Minibinder variants against a Caballeronia response regulator receiver protein

The target is a response regulator receiver protein from Caballeronia: MDGESNRARTGRREIWTQRTAGTPQPRRVLIAHVEPNVGDSFALLLAMRGFEAVQVGDEQRAIELASTWRPQAVFVDTRLGRVAGGQVRPGTFDHALVRTLREQADTEQRLVIAFGGDEVRDPPDVLQTAGYDGVCRKPCPIWWLVDVLTRFYAR

The starting binder is: SKLRELKRIIAGVPRMTPDEVFDTLAEQLHEFFEKNKDDDPELSAEFAGFIAAAKRNYERWLRANA

This is the structural model for those sequences.
Amino acid sequence: MDGESNRARTGRREIWTQRTAGTPQPRRVLIAHVEPNVGDSFALLLAMRGFEAVQVGDEQRAIELASTWRPQAVFVDTRLGRVAGGQVRPGTFDHALVRTLREQADTEQRLVIAFGGDEVRDPPDVLQTAGYDGVCRKPCPIWWLVDVLTRFYAR
Amino acid sequence: SKLRELKRIIAGVPRMTPDEVFDTLAEQLHEFFEKNKDDDPELSAEFAGFIAAAKRNYERWLRANA
């Protein structure tokens, strides 16, 4: 009856794939975030919950660390690769980082979650096509991250 | 007023347990910072101060309980 009921899937926080980590130790989580205060806070909170978490501030560092340190889970600030005003950095395309992460060897079960993103510019189907497993729009509650990671690392 | 509340919380961090620090950051401050950081540029500096205090608190607790 009401068209408003169809907005229950707002895309604020959701997972649309089913990845499993297996039995990895340590549980390595990469936070790729343009704002160090935010990224450091997530990394600290995850460390307090027993994850091994590292924050990086740019795409190049994220690609390098994902290749060498092999995090099973990566959270990506969608502003990486963009300039002030929301335009994509010259020489790149939108969401290039997640494509690059998916091209690395042995990443079929790697969990890659988008941090933020405008619901108009980055609706769930755009993010899913880009290669993300899910999204947490800002402000993203840490309890959601912990819950997602806990289920991902279960078993 | 928002800055003053954050400064008061930061001053209390040395007396918190790690669980209290986690709950304070996770349930009160992280979302608050995200919603308000663009409206008040001093919030970024105060939030960084909280993170530094929280790290010191956690490291101290780890040493005491190693």

All structures and changes in binding described here are computed, not measured.

1. With F22N and K35R, computed binding goes down sharply from the start. Binder Phe22 lies against target Leu45, Met48, Arg49 and Ile142, while binder Lys35 has no stable partner. The variant cannot be placed reliably, probably because a small, polar asparagine covers that largely hydrophobic patch poorly.

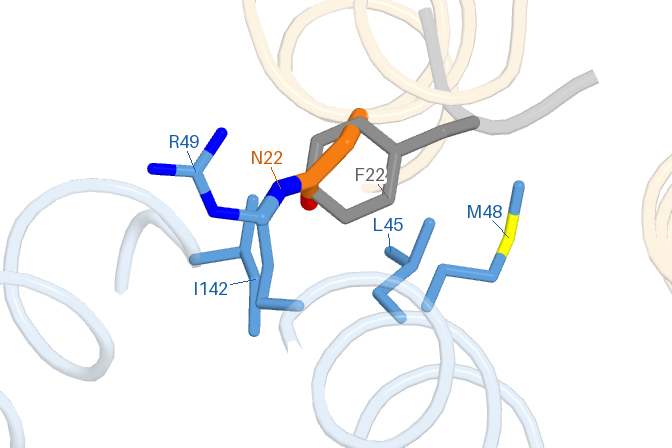
F22N beside target Leu45, Met48, Arg49 and Ile142, with the old side chain gray, the new one orange and target residues blue. Each close-up shows one of several predicted models, with close polar atoms joined by dashes; some don't hold up in repeat predictions, and the text doesn't count them.

2. Together, L25E, A48R and I51E score far below the parent sequence, still the starting binder. Binder Leu25 meets target Ser41 and Leu45, binder Ile51 also meets Ser41, and binder Ala48 grazes target Asn37. No dependable binding mode remains, plausibly because two carboxylates are costly to bury where nonpolar side chains sat.

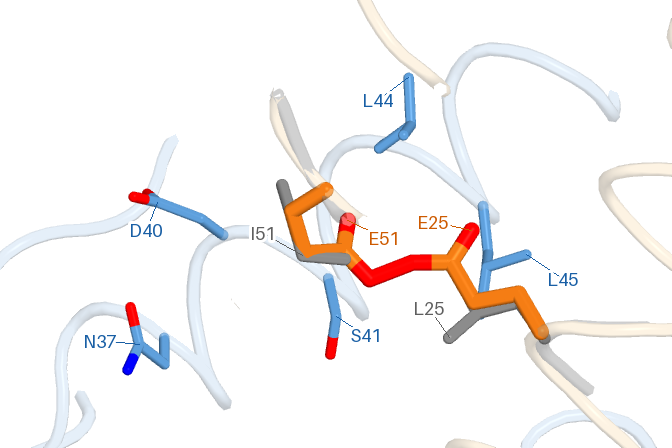
I51E and L25E overlaid on the parent's pose, near target Asn37, Ser41 and Leu45.

3. D38F and K55R are expected to help greatly, and both enter the parent sequence. Binder loop position 38 has no lasting contact before or after, and binder Arg55 leans on target Leu44 as the lysine did. Elsewhere, binder His30 gains target Leu45, and binder Glu34 reaches target Lys138 and hydrogen-bonds to the Cys140 backbone. However, binder Phe33 leaves target Val38, and binder Lys37 loses its salt bridge to target Glu35. The benefit may be indirect and cannot be assigned to either substitution.

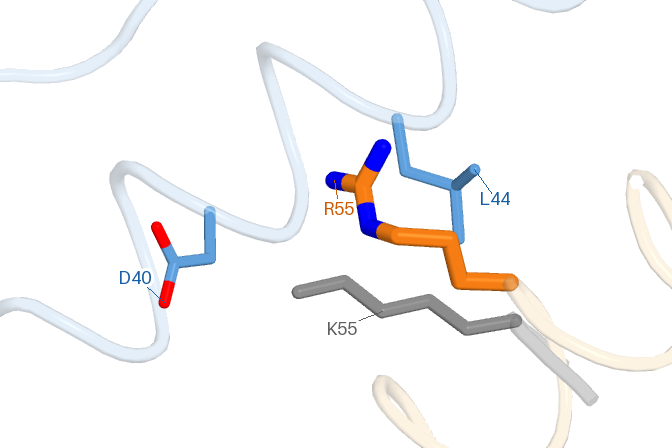
K55R beside target Asp40 and Leu44.

4. After L25F and F47L, computed binding goes far down. Binder position 25 trades target Ser41 and Leu44 for Ile142, keeping Leu45, and binder position 47 lets go of target Asn37. The binder shifts, its Asp23 gaining a salt bridge to target Arg49 and its His30 losing a hydrogen bond to target Ser41. A bulkier ring at 25, a smaller side chain at 47, or both may upset the fit.

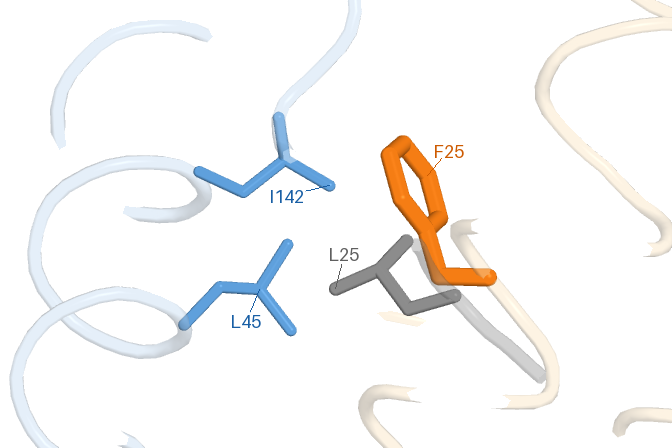
L25F near target Leu45 and Ile142, with the old binder overlaid on the new pose.

5. The pair F22Q and I51N scores far below the parent sequence. Binder Gln22 hydrogen-bonds to target Arg49 but gives up Leu45 and Ile142. Binder Asn51 bonds to the backbone of target Asn37 but lacks the isoleucine's contact with Asp40. The new polar interactions apparently fail to repay the lost hydrophobic packing.

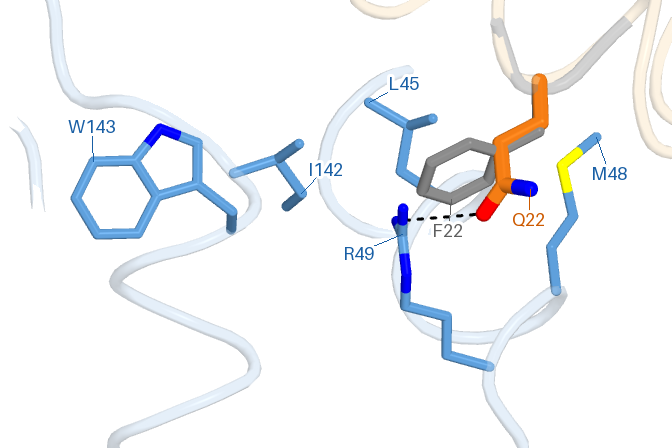
F22Q among target Leu45, Met48, Arg49 and Ile142.

6. With A26S, E34K and A48V, computed binding goes up, and all three carry forward. Binder position 26 stays on target Leu45, and binder position 48 still only brushes target Asn37. Binder Lys34 keeps just target Pro139 from the glutamate's broad footprint, losing the bond to Cys140. The binder settles differently: its Leu29 takes over target Ser41 and Phe42, while its His30 moves to Pro139. Leucine may suit that surface better, but no single substitution can be credited.

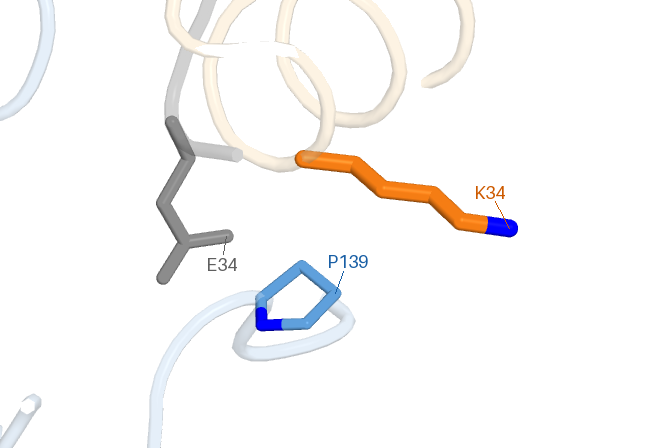
E34K near target Pro139, with the old binder overlaid on the new pose.

7. H30I and Y58I are expected to hurt badly. In the parent sequence, binder His30 rests on target Pro139, and binder Tyr58 covers target Leu44, Ala47 and Met48 while hydrogen-bonding to the Ala47 backbone. Isoleucine offers neither a flat ring nor a hydroxyl, which may explain why the variant's placement is uncertain.

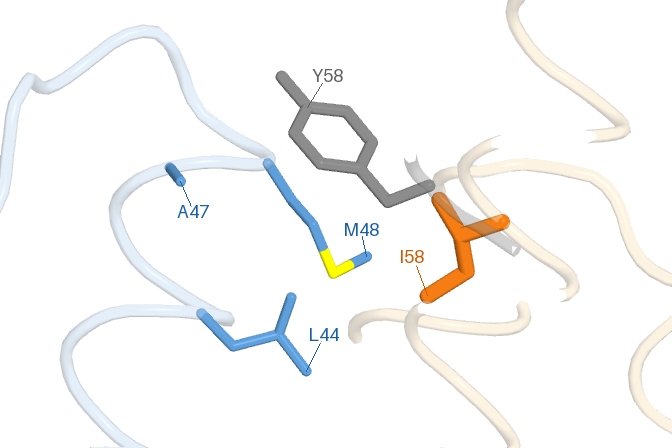
Y58I beside target Leu44, Ala47 and Met48.

8. F33I and F38Y leave computed binding about level, so the parent sequence stands. Binder Ile33 keeps the phenylalanine's partners, target Val38, Phe42, Lys138 and Pro139, suggesting that this site does not require a ring. Binder position 38, which in the parent now touches target Asn37 and Val38, turns to target Glu35 and hydrogen-bonds to Lys138.

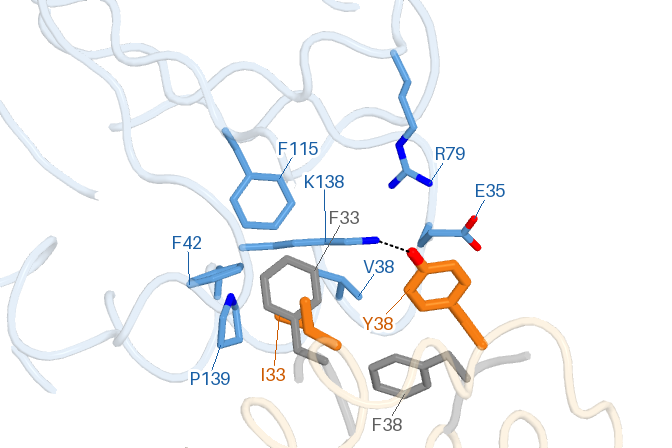
F33I and F38Y near target Glu35, Val38, Phe42, Lys138 and Pro139.

9. Under F47S and R55L, computed binding goes down steeply. Binder Phe47 sits against target Asn37, whereas binder Arg55 only skims target Asp40 and Leu44. The variant yields no trustworthy complex. Losing the large ring could weaken both the interface and the binder's own packing, though the lost charge may also matter.

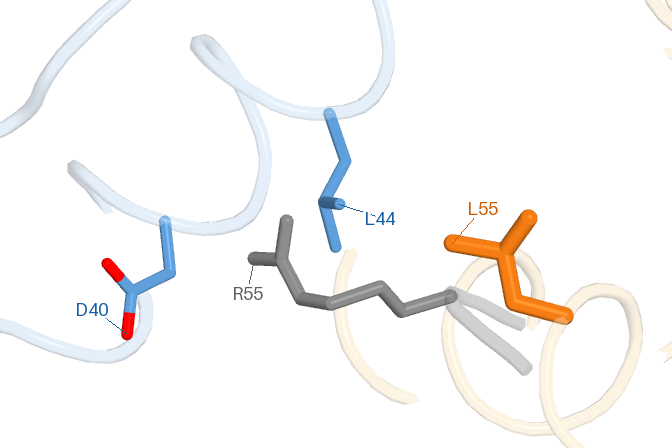
R55L beside target Asp40 and Leu44.

10. The variant with S44Q, I51F and Y58I scores far below the parent sequence. Binder position 44 loses its backbone hydrogen bond to target Asn37. Binder Phe51 only grazes target Ser41 and Leu44, whereas isoleucine rested on Asn37 and Asp40. Binder Ile58 retains target Leu44 and Met48 but loses Ala47 and its hydrogen bond. The binder's third helix seems to loosen at several points.

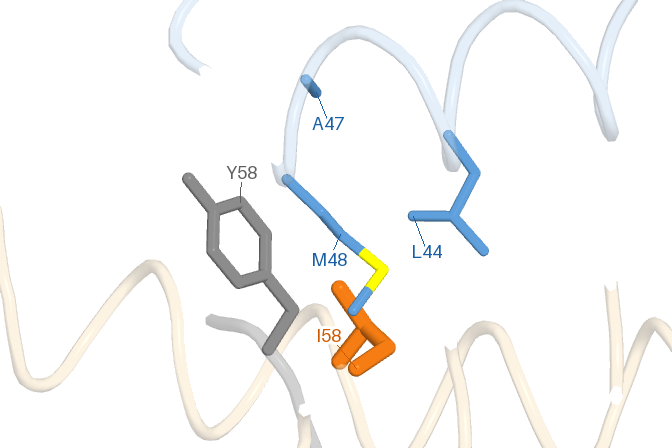
Y58I with target Leu44, Ala47 and Met48.

11. S26M and H30I are expected to hurt severely. Despite its length, binder Met26 touches target Leu45 less than serine did, and binder Ile30 does not hold target Pro139. The binder moves, breaking hydrogen bonds from its Asn36 to target Lys138 and from its Tyr58 to target Ala47. Crowding at 26 or losing the histidine could be responsible.

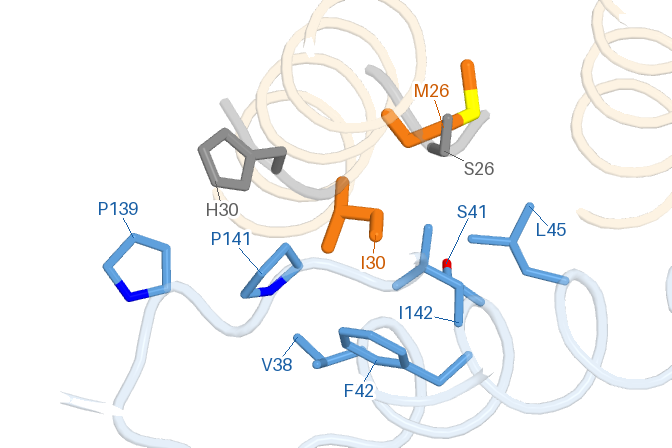
S26M and H30I near target Phe42, Leu45, Pro139 and Ile142.

12. With F22I and L25E, computed binding goes down heavily. Binder Phe22 and Leu25 together cover target Leu44, Leu45, Met48, Arg49 and Ile142, and without them no convincing pose emerges. As in rounds 1 and 2, removing the ring or putting charge against the target's leucines is a likely cause.

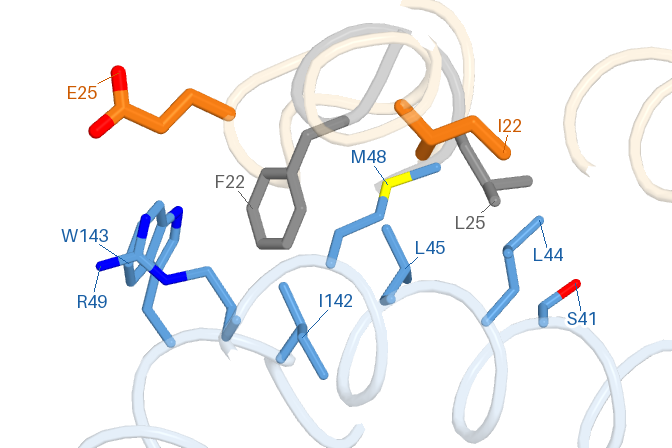
F22I and L25E overlaid on the parent's pose, near target Leu44, Leu45, Met48 and Ile142.

13. Combining L29Q, F47T and I51L gives a variant that scores far below the parent sequence. Binder Leu29 lies on target Ser41 and Phe42, while binder Phe47 and Ile51 meet target Asn37. The variant's position is unresolved. Two polar replacements probably remove useful packing, and leucine's different branching may add to the cost.

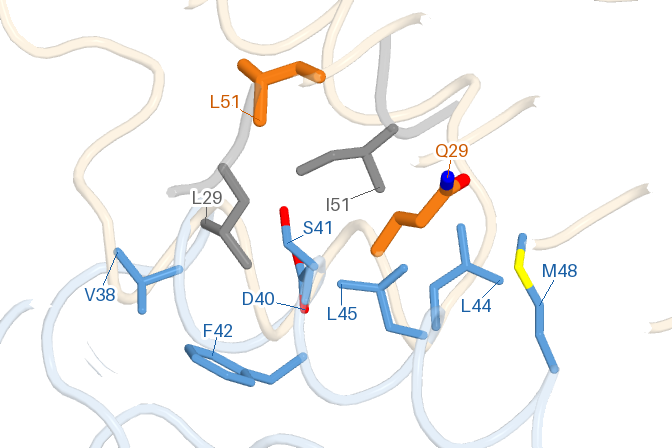
L29Q and I51L overlaid on the parent's pose, near target Asp40, Ser41 and Phe42.

14. F33V, F38A and I51E are expected to hurt. Binder Val33 no longer reaches target Phe42, and binder Ala38 gives up target Asn37 and Val38, merely brushing Glu35. Binder Glu51 keeps target Asp40 but exchanges Asn37 for Ser41, and the hydrogen bonds from binder Asn36 and Ser44 disappear. Shorter side chains and an acid beside Asp40 could each contribute.

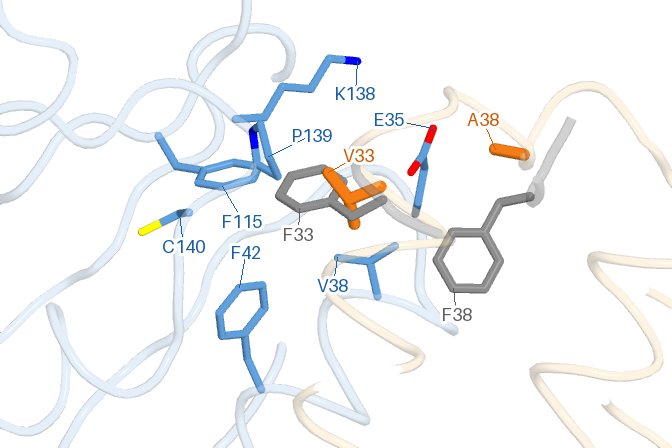
F33V and F38A near target Glu35, Val38, Phe42 and Pro139.

15. With F22Y and F33M, computed binding goes up, and this becomes the parent sequence. Binder Tyr22 keeps target Leu45, Met48 and Arg49 but drops Ile142. Binder Met33 retains target Val38, Phe42, Lys138 and Pro139, and binder Leu29 now also reaches Val38. Flexible methionine may let the helix seat more snugly, although the same Leu29 contact brings no gain in round 8 and the tyrosine's share is unknown.

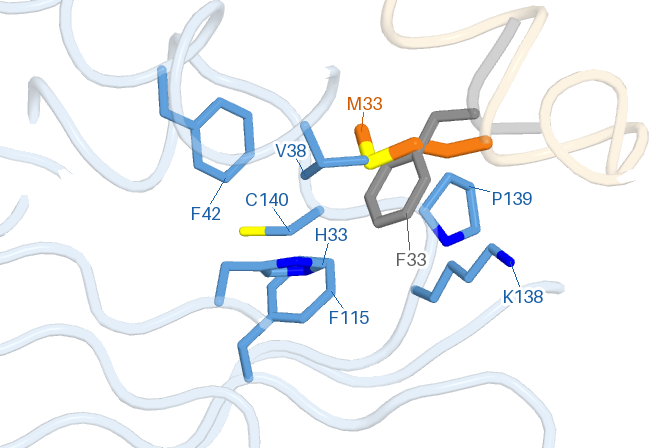
F33M among target Val38, Phe42, Phe115, Lys138 and Pro139.

16. P18L, M33Y and F38S together score far below the parent sequence. Binder Pro18 makes only glancing contact with target Met48, but binder Met33 occupies the site by target Phe42, and binder Phe38 covers target Glu35, Asn37 and Val38. The variant has no reliable placement. Since phenylalanine fits at 33, the added hydroxyl or the lost ring at 38 may be at fault.

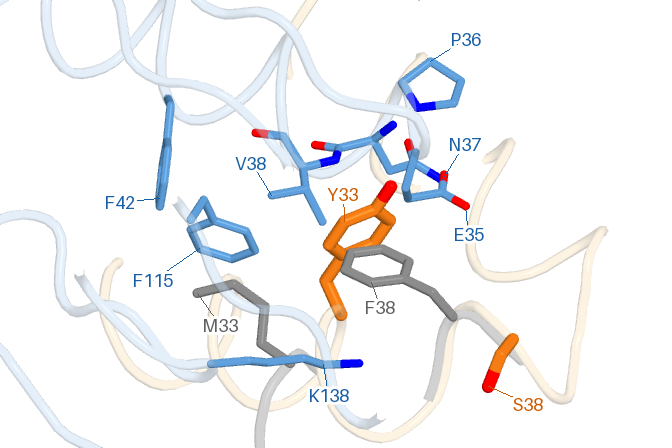
M33Y and F38S overlaid on the parent's pose, near target Glu35, Asn37, Val38 and Phe42.

The best design comes from round 15, carries F22Y, A26S, F33M, E34K, D38F, A48V and K55R, and scores far above the start with a confidently predicted interface: SKLRELKRIIAGVPRMTPDEVYDTLSEQLHEFMKKNKFDDPELSAEFVGFIAAARRNYERWLRANA

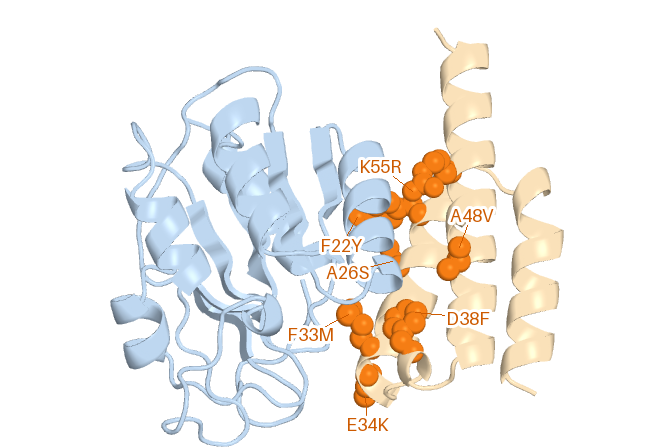
The final complex, with the target pale blue, the binder pale orange and side chains that differ from the start as orange spheres.

The predictions favor a largely hydrophobic binder face along the target helix from Asn37 to Arg49, though every round combines substitutions, so each preference is an inference. On the binder's second helix, they favor an aromatic residue at 22 over target Leu45 and Met48, and leucines at 25 and 29 across target Val38 to Leu45. Binder position 33 suits a nonpolar side chain long enough to reach target Phe42, with binder His30 nearby on target Pro139.

In the binder's loop and third helix, they favor an aromatic residue at 38, Phe47 and Ile51 around target Asn37, and binder Tyr58 bonded to the backbone of target Ala47. The binder changes to avoid are nonaromatic residues at 22, glutamate or extra bulk at 25, glutamine at 29, tyrosine at 33, small side chains at 38 or 47, replacement of Ile51, and isoleucine at 30 or 58.